The difficulty with this site is that it asks for two kinds of chemistry at once. The target is FliS, a flagellar export chaperone from a Bacillota bacterium, and the surface in question is built from helices. One side carries a run of acids (E23, E27, E30, E31, E37), which calls for positive charge or hydrogen-bond donors. Threaded through and beside it are greasy and aromatic residues (Y22, L26, I33, W100), which call for shape and hydrophobic contact. A polar strip (Q97, Q101, T104, T108, N111) and a lone lysine, K94, complete the patch. A binder has to satisfy the charges without giving up the packing.

Target sequence: MGFLTEEWIYQKNSQQLTALLYEGLLECLEEAIAALEQKDYWKANKQLQKGNDILRRLGAGLRYDAGIIAHQLDALYNYMAERLIEANMKKDVKIVQEVWQLTTTIATAWNEALKSGASSSQTARKPKTAAYEQFIAYEQS

The binder is a nanobody, numbered here sequentially along the chain rather than by an antibody scheme.

Starting nanobody: EVQLVESGGGLVQTGDSLRLSCAASGSISSIRYAAWFRQAPGKQRELVARVNNKGRTYYADFAKVRFTISRDTAKQTVYLQMSSLRPEDTAVYYCAVILRVIQYWGQGTQVTVSS

The two are predicted to dock like this:
């Protein structure tokens, strides 16, 4: 009885942490964009490093025993981190905005997976194809 | 649940101005970000402008001079003031908002700029 309650609480806390990490990522990327536009490269560097740390934490929270969706998310988080490193080197606002938008796409898809219920989150699904196509569309625009 | 209703689109001539409005309704606690996107026929949807809940803005290069995004938090309404319109601005314009981290989209309003 008690350990089932504790498992549910841990799952709930993990979902809340994931949401907070997405929220923090959007916030620091937006602050990085504003700093870059003002040529405040010290602040931009700090915010982009914070964004990379958040992406690392998101990747670390994936459960690889859950299957292929965790690997696809890990690849996306790694891609986003690489893009932020490039943005910081080039001081390129457009790359940061690209990652900002991808964050909203991923977070929205994640929330839809949660609302589709335990059956979706506990089995592999192919919403990743749609997210990949959206990702390609945003990169090409 | 959030509904977004765009208005203010239409047919105008080159050089005209137009103001788009986006009214947000439903169970809304706080809008963190609001944005306008556009999509011309055969092209991909592209960001026009974004504003956060502190009034900080970001504009695509084509919009930086001619367009202004703003919001009225009390009315939960987002505006796009477009000036010096050109035929290449012809597109469906979409409102989007982000509550916490979830992005919601409107159905779009057509803007057509004739020569």
């Amino acid at each position: 009885m008690g350990f089932l309650t504790e498992e549910w609480i841990y799952q709930k806390n993990s979902q809340q942490l994931t949401a907070l990490l997405y929220e923090g990522l959007l916030e620091c990327l937006e602050e990085a964009i504003a700093a870059l536009e003002q040529k405040d490269y010290w602040k931009a560097n700090k915010q982009l490093q914070k964004g990379n740390d958040i992406l690392r934490r998101l990747g670390a929270g994936l459960r690889y025993d859950a299957g292929i969706i965790a690997h696809q998310l890990d690849a996306l988080y790694n891609y986003m981190a690489e893009r932020l490193i490039e943005a910081n080197m080039k001081k390129d606002v457009k790359i940061v905005q690209e990652v900002w938008q991808l964050t909203t796409t991923i977070a929205t898809a994640w929330n839809e997976a949660l609302k589709s219920g335990a059956s979706s989150s506990q089995t592999a699904r192919k919403p990743k194809t749609a997210a990949y196509e959206q990702f390609i569309a945003y990169e090409q625009s | 649940e959030v509904q977004l209703v765009e208005s203010g689109g239409g047919l105008v001539q080159t050089g005209d101005s137009l103001r788009l409005s986006c009214a947000a309704s439903g169970s809304i606690s706080s809008i963190r970000y609001a944005a306008w996107f556009r999509q011309a026929p055969g092209k991909q949807r592209e960001l026009v402008a974004r504003v956060n809940n502190k009034g900080r803005t970001y504009y695509a290069d084509f919009a930086k001079v001619r367009f202004t995004i703003s919001r009225d938090t009390a009315k939960q309404t987002v505006y796009l003031q477009m000036s010096s319109l050109r035929p290449e601005d012809t597109a469906v314009y979409y409102c989007a908002v982000i509550l916490r981290v979830i992005q919601y989209w409107g159905q779009g309003t057509q803007v057509t700029v004739s020569s």

In its modelled complex, R32 paired with the target's E23 and E27, Y33 sat over L26, E30 and W100, and the CDR2 residues R50, N52, R56 and Y58 covered the stretch from E30 to Q97. CDR3, from I98 to Q103, lay along Y22, E23, W100, T104 and T108. Each effect below comes from comparing a structure prediction model's interface scores between designs, so the structures and the outcomes are computed, not measured, and whether any of these designs binds is unknown. Each mutant was built on the baseline, meaning the best design up to that point.

The first mutant was Y58L/I102V. On the binder, Y58 in CDR2 lay against the target's I33, V93 and Q97, while I102 in CDR3 touched T108 and N111. The pair was strongly disfavored by the calculation, and the baseline stayed as it was. The model no longer placed the binder with confidence, so there were no new contacts to read. Leucine is greasy but lacks tyrosine's ring and hydroxyl, which may matter on a surface that mixes I33 and V93 with Q97.

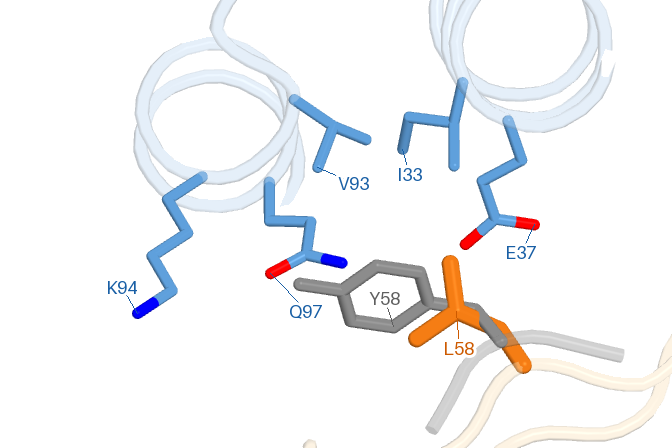
Close-up of Y58L, with target residues I33, E37, V93, K94 and Q97 drawn in blue, the old side chain in gray and the new one in orange. In every panel, a dashed line is a polar contact in that particular model; the description keeps to bonds found in a majority of the models.

Next came I98V/I102V, two trims of one carbon each in CDR3. I98 rested on the target's W100 and T104, and I102 on T108 and N111. Predicted affinity fell sharply, and the baseline was kept. Again no reliable placement came out. Both changes remove a little hydrophobic surface, but such a small loss does not obviously account for so large a drop, and the contacts do not explain it.

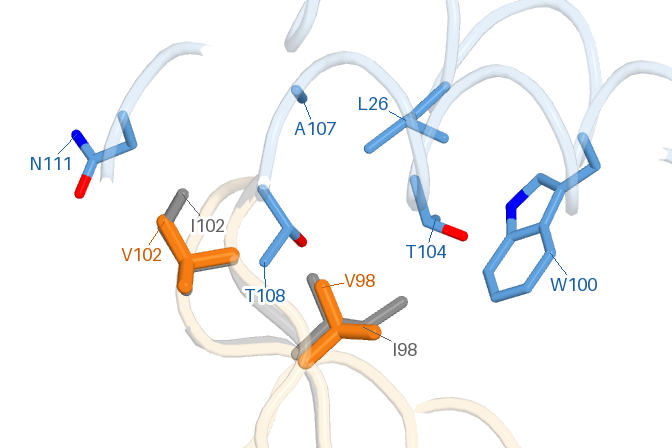
Close-up of I98V and I102V, with target residues L26, W100, T104, A107, T108 and N111.

The N52G/R56G mutant stripped two CDR2 side chains. N52 hydrogen-bonded to the target's E30 and lay against it, and R56 formed a salt bridge with the same glutamate while covering A34. The calculation disfavored this heavily, so the baseline did not move. The pose was lost. Glycine has no side chain to offer an acid, so E30 probably went without two of its partners.

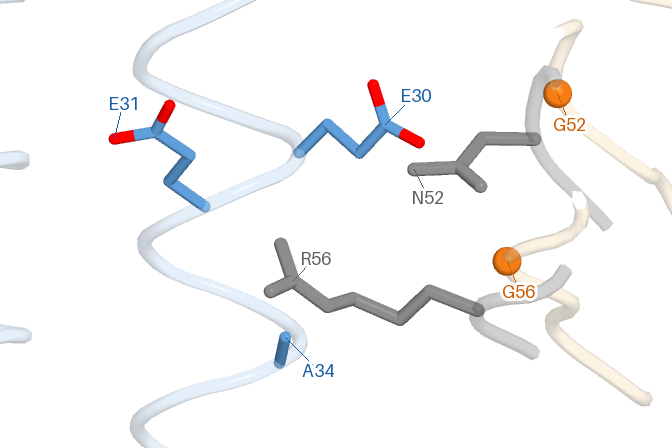
Close-up of N52G and R56G, with target residues E30, E31 and A34.

Y33W/R50Y changed two neighbors of W100. Y33 in CDR1 hydrogen-bonded to E30 and to the backbone of L26, and packed against L26, E30 and W100. R50 in CDR2 hydrogen-bonded to Q97 and lay on W100. Predicted affinity dropped by a wide margin, and the baseline remained. No dependable interface was modelled. Both replacements are aromatic, so ring character alone was evidently not enough; tryptophan is bulkier than tyrosine and lacks its hydroxyl, and tyrosine lacks arginine's charge.

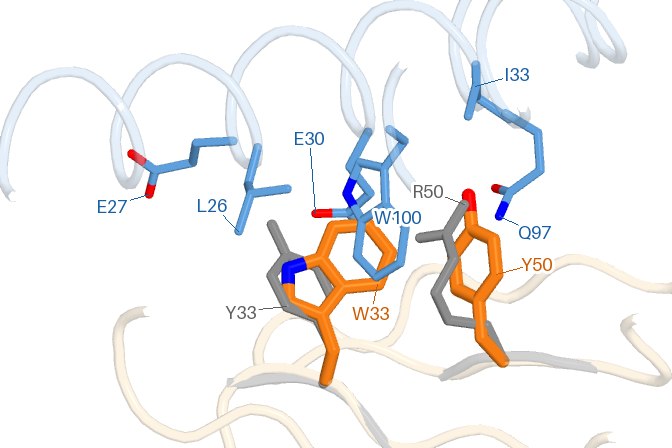
Close-up of Y33W and R50Y, laid onto the earlier design's pose, with target residues L26, E27, E30, I33, Q97 and W100.

N52S/R56N returned to the two CDR2 positions facing E30, where N52 supplied a hydrogen bond and R56 a salt bridge plus contact with A34. This mutant was favored by the calculation, by a plain margin, and became the new baseline. S52 and N56 each hydrogen-bonded to E30, and N56 also lay against it. Elsewhere, the binder's K54 gained a salt bridge with E31, while R100 lost its packing on E23. Short polar side chains seem able to satisfy E30 without a full charge, though the pair cannot be split into separate contributions.

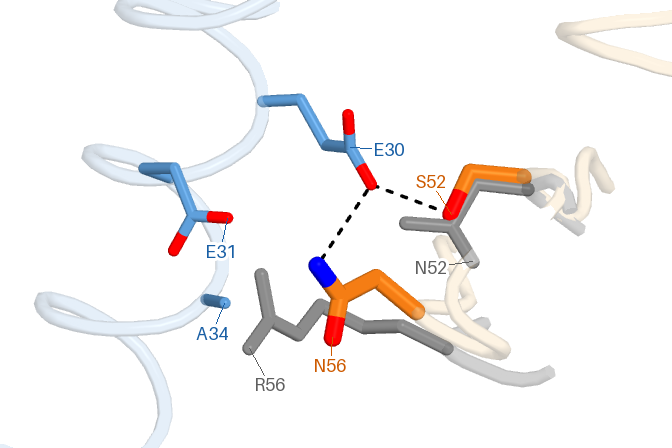
Close-up of N52S and R56N, with target residues E30, E31 and A34.

With those two in place, R32K/I102V was tried. R32 in CDR1 bridged the target's E23 and E27, and I102 still sat on T108 and N111. Predicted affinity rose plainly, and both mutations were carried forward. K32 kept the salt bridges to both glutamates, and V102 kept N111 but gave up T108. Lysine preserves the positive charge those acids call for, which probably explains why the swap was tolerated; what produced the gain itself is not clear from the contacts.

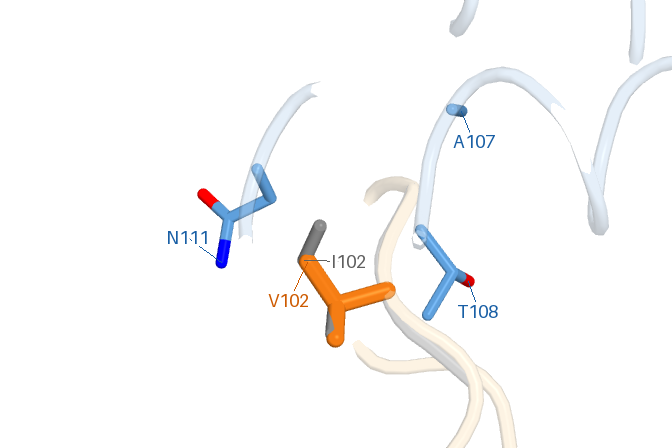
Close-up of I102V, with target residues A107, T108 and N111.

I98V/V101N altered CDR3 twice. I98 packed on W100 and T104, and V101 lay on Y22, E23 and A107. The calculation favored the mutant, again plainly, and it became the baseline. V98 now only grazed L26, W100 and T104. N101 stayed against Y22 and E23 and added a hydrogen bond to the backbone of A19, while the binder's Y58 added contact with I33. The new polar contact at A19 is a likely contributor, but the two mutations were not separated.

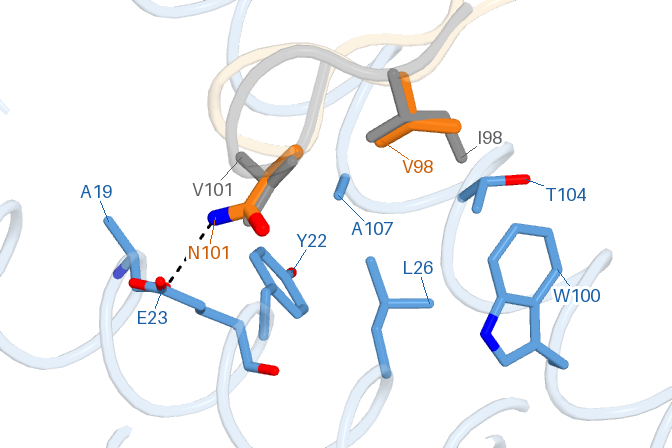
Close-up of I98V and V101N, with target residues A19, Y22, E23, L26, W100, T104 and A107.

Y33T/Y58H replaced two tyrosines. Y33 still bonded to E30 and the L26 backbone and covered L26, E30 and W100; Y58 still packed on I33, V93 and Q97. The mutant was disfavored by a large margin, leaving the baseline in place. The binder could not be docked convincingly. Threonine keeps a hydroxyl but loses the ring, and histidine is smaller and more polar than tyrosine, so hydrophobic cover was probably lost at both spots.

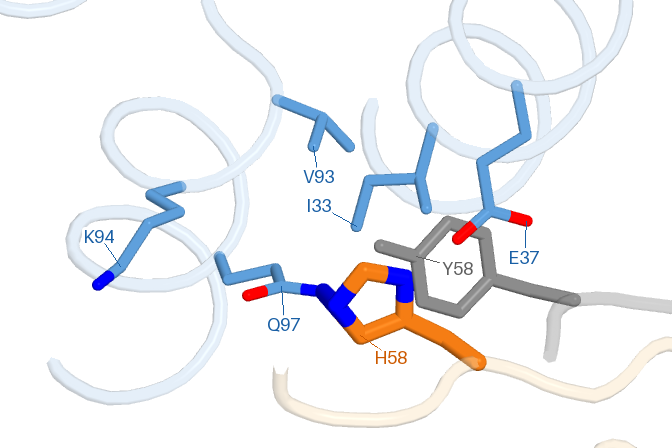
Close-up of Y58H, with target residues I33, E37, V93, K94 and Q97.

The R50K/T57A mutant tested a gentler change at R50, which held Q97 by a hydrogen bond and lay on W100. T57, also in CDR2, made only slight contact with the target's E37. Predicted affinity fell a long way, and the baseline stood. No trustworthy pose emerged. Lysine keeps the charge but not arginine's flat, multi-donor head group, which suggests that charge alone does not replace R50 beside Q97 and W100.

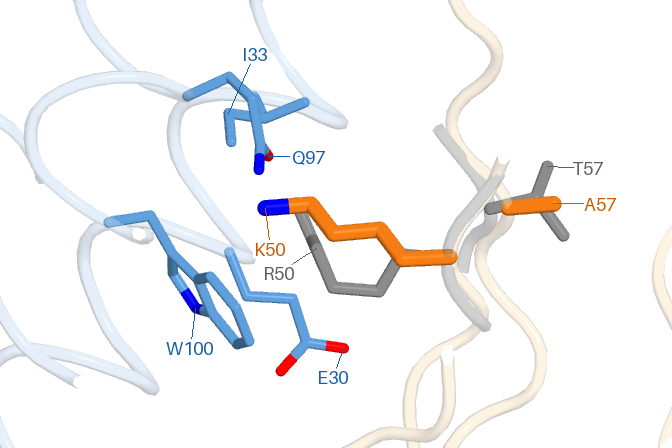
Close-up of R50K and T57A, laid onto the earlier design's pose, with target residues E30, I33, Q97 and W100.

In N56T/Y58K, N56 was hydrogen-bonded to E30 and packed on it, and Y58 covered I33, V93 and Q97. This one, too, was strongly disfavored by the calculation, and nothing was carried forward. The modelled interface fell apart. Lysine at 58 would swap an aromatic surface for a positive charge in a region that holds the target's own K94, a plausible source of trouble.

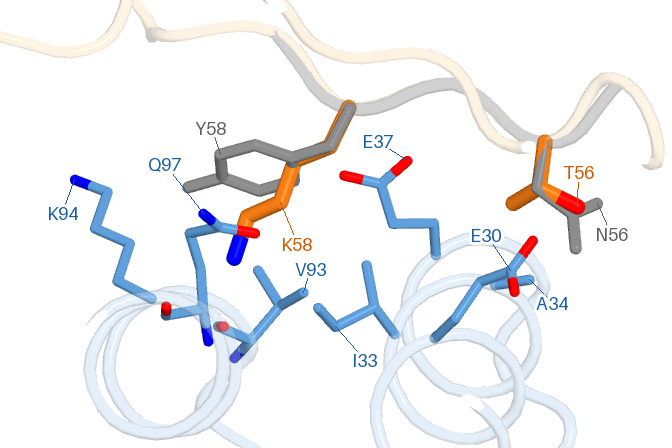
Close-up of N56T and Y58K, laid onto the earlier design's pose, with target residues E30, I33, A34, E37, V93, K94 and Q97.

R50Y/N101R put tyrosine at 50 once more, this time on the newer baseline. R50 still contacted Q97 and W100, and N101 bonded to the A19 backbone and sat on Y22 and E23. Predicted affinity went down steeply, so the baseline held. The model offered no settled arrangement. Arginine might have been expected to suit E23, but it is much larger than asparagine, and size may have outweighed charge there.

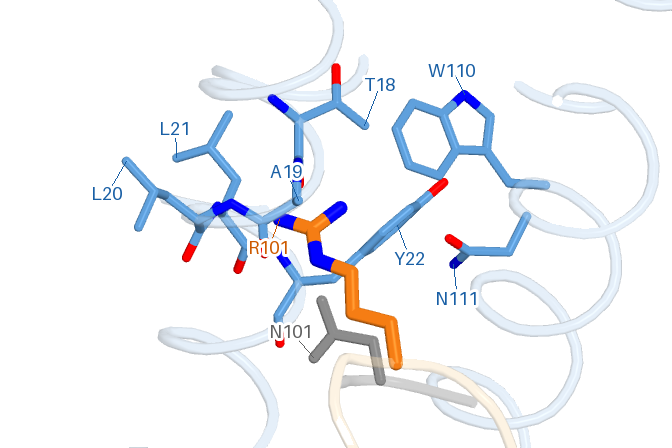
Close-up of N101R, laid onto the earlier design's pose, with target residues T18, A19, L20, L21, Y22, W110 and N111.

Y33L/R100N kept a greasy side chain at 33 while removing the hydroxyl that reached E30 and the L26 backbone. The other residue, R100 in CDR3, made only marginal contact with N111. The calculation disfavored the mutant severely, and the baseline was unchanged. Confidence in the complex was gone. Leucine can cover L26 but cannot hydrogen-bond through its side chain, which likely left E30 poorly served.

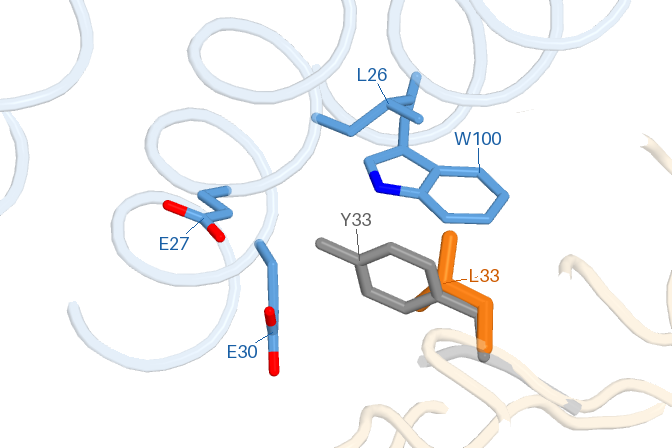
Close-up of Y33L, laid onto the earlier design's pose, with target residues L26, E27, E30 and W100.

N56D/N101W came next, touching N56 at E30 and N101 at A19, Y22 and E23. A large drop in predicted affinity followed, and the baseline was retained. No firm pose was found. Aspartate would set a negative charge against E30, which is expected to repel, and tryptophan is far bulkier than asparagine; either could be at fault.

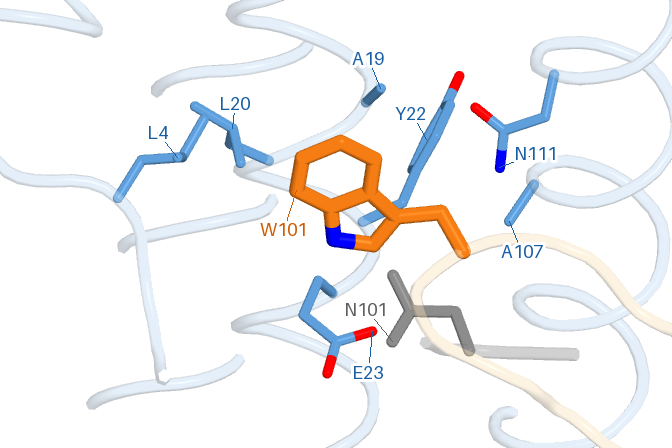
Close-up of N101W, with target residues L4, A19, L20, Y22, E23, A107 and N111.

Y58L/N101Y brought leucine back at 58, where the tyrosine covered I33, V93 and Q97, and put tyrosine at 101 in place of the asparagine bonded to A19. Heavily disfavored by the calculation, it left the baseline alone. The binder again had no credible placement. The loss of the ring at 58 and the added bulk at 101 are both reasonable suspects.

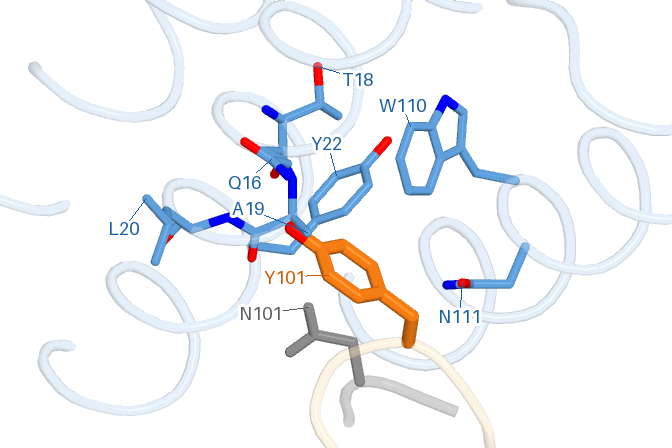
Close-up of N101Y, laid onto the earlier design's pose, with target residues Q16, T18, A19, L20, Y22, W110 and N111.

R50S/S52A shortened R50, the partner of Q97 and W100, and removed the hydroxyl of S52, which bonded to E30. Predicted affinity fell greatly, and the baseline stood. No interface could be read. Serine is too short to replace arginine's reach, and alanine has no side-chain hydrogen bond to give E30.

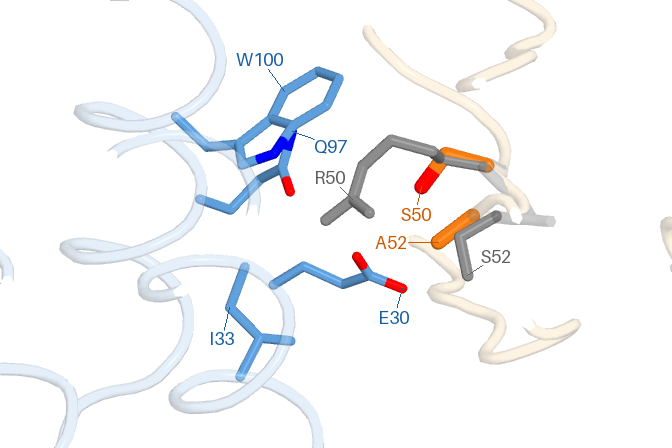
Close-up of R50S and S52A, laid onto the earlier design's pose, with target residues E30, I33, Q97 and W100.

That leaves the design made by I98V/V101N as the overall best. It carries R32K, N52S, R56N, I98V, V101N and I102V, and is predicted to be far better than the start.

Final nanobody: EVQLVESGGGLVQTGDSLRLSCAASGSISSIKYAAWFRQAPGKQRELVARVSNKGNTYYADFAKVRFTISRDTAKQTVYLQMSSLRPEDTAVYYCAVVLRNVQYWGQGTQVTVSS

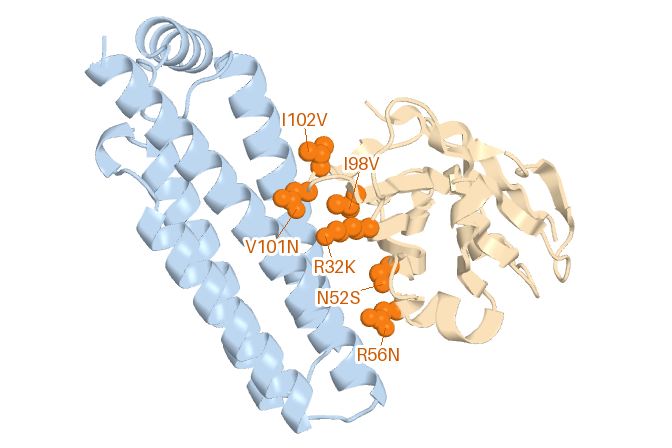
The whole final complex, with the target in pale blue, the binder in pale orange and the side chains that differ from the start as orange spheres.

What does this target want from a binder? The predictions favor keeping Y33, R50 and Y58. Every mutant that changed one of them scored far worse, whether the replacement was aromatic, greasy, polar or charged, although each also carried a second mutation, so no single position is proven essential. Y33 combines a ring for L26 and W100 with hydrogen bonds to E30 and the L26 backbone; R50 serves Q97 and W100; Y58 covers I33 and V93.

Facing the acids, positive charge suits position 32, where arginine and lysine both reached E23 and E27, and K54 can pair with E31. At 52 and 56, small or medium polar side chains that hydrogen-bond to E30 did well. Glycine at both, alanine at 52, and threonine or aspartate at 56 all appeared in failed pairs, and an added negative charge there is best avoided on general grounds.

In CDR3, position 101 favors a compact side chain, with asparagine gaining the A19 backbone; arginine, tryptophan and tyrosine all appeared in mutants that failed. Valine at 98 and 102 is a lesson in context: the two together failed in the starting design, yet both sit in the final one. F37, L47, D61 and Q103 were never varied, but their modelled contacts with Q101, Q97, K94 and the T104–T108 stretch are a reason to leave them alone.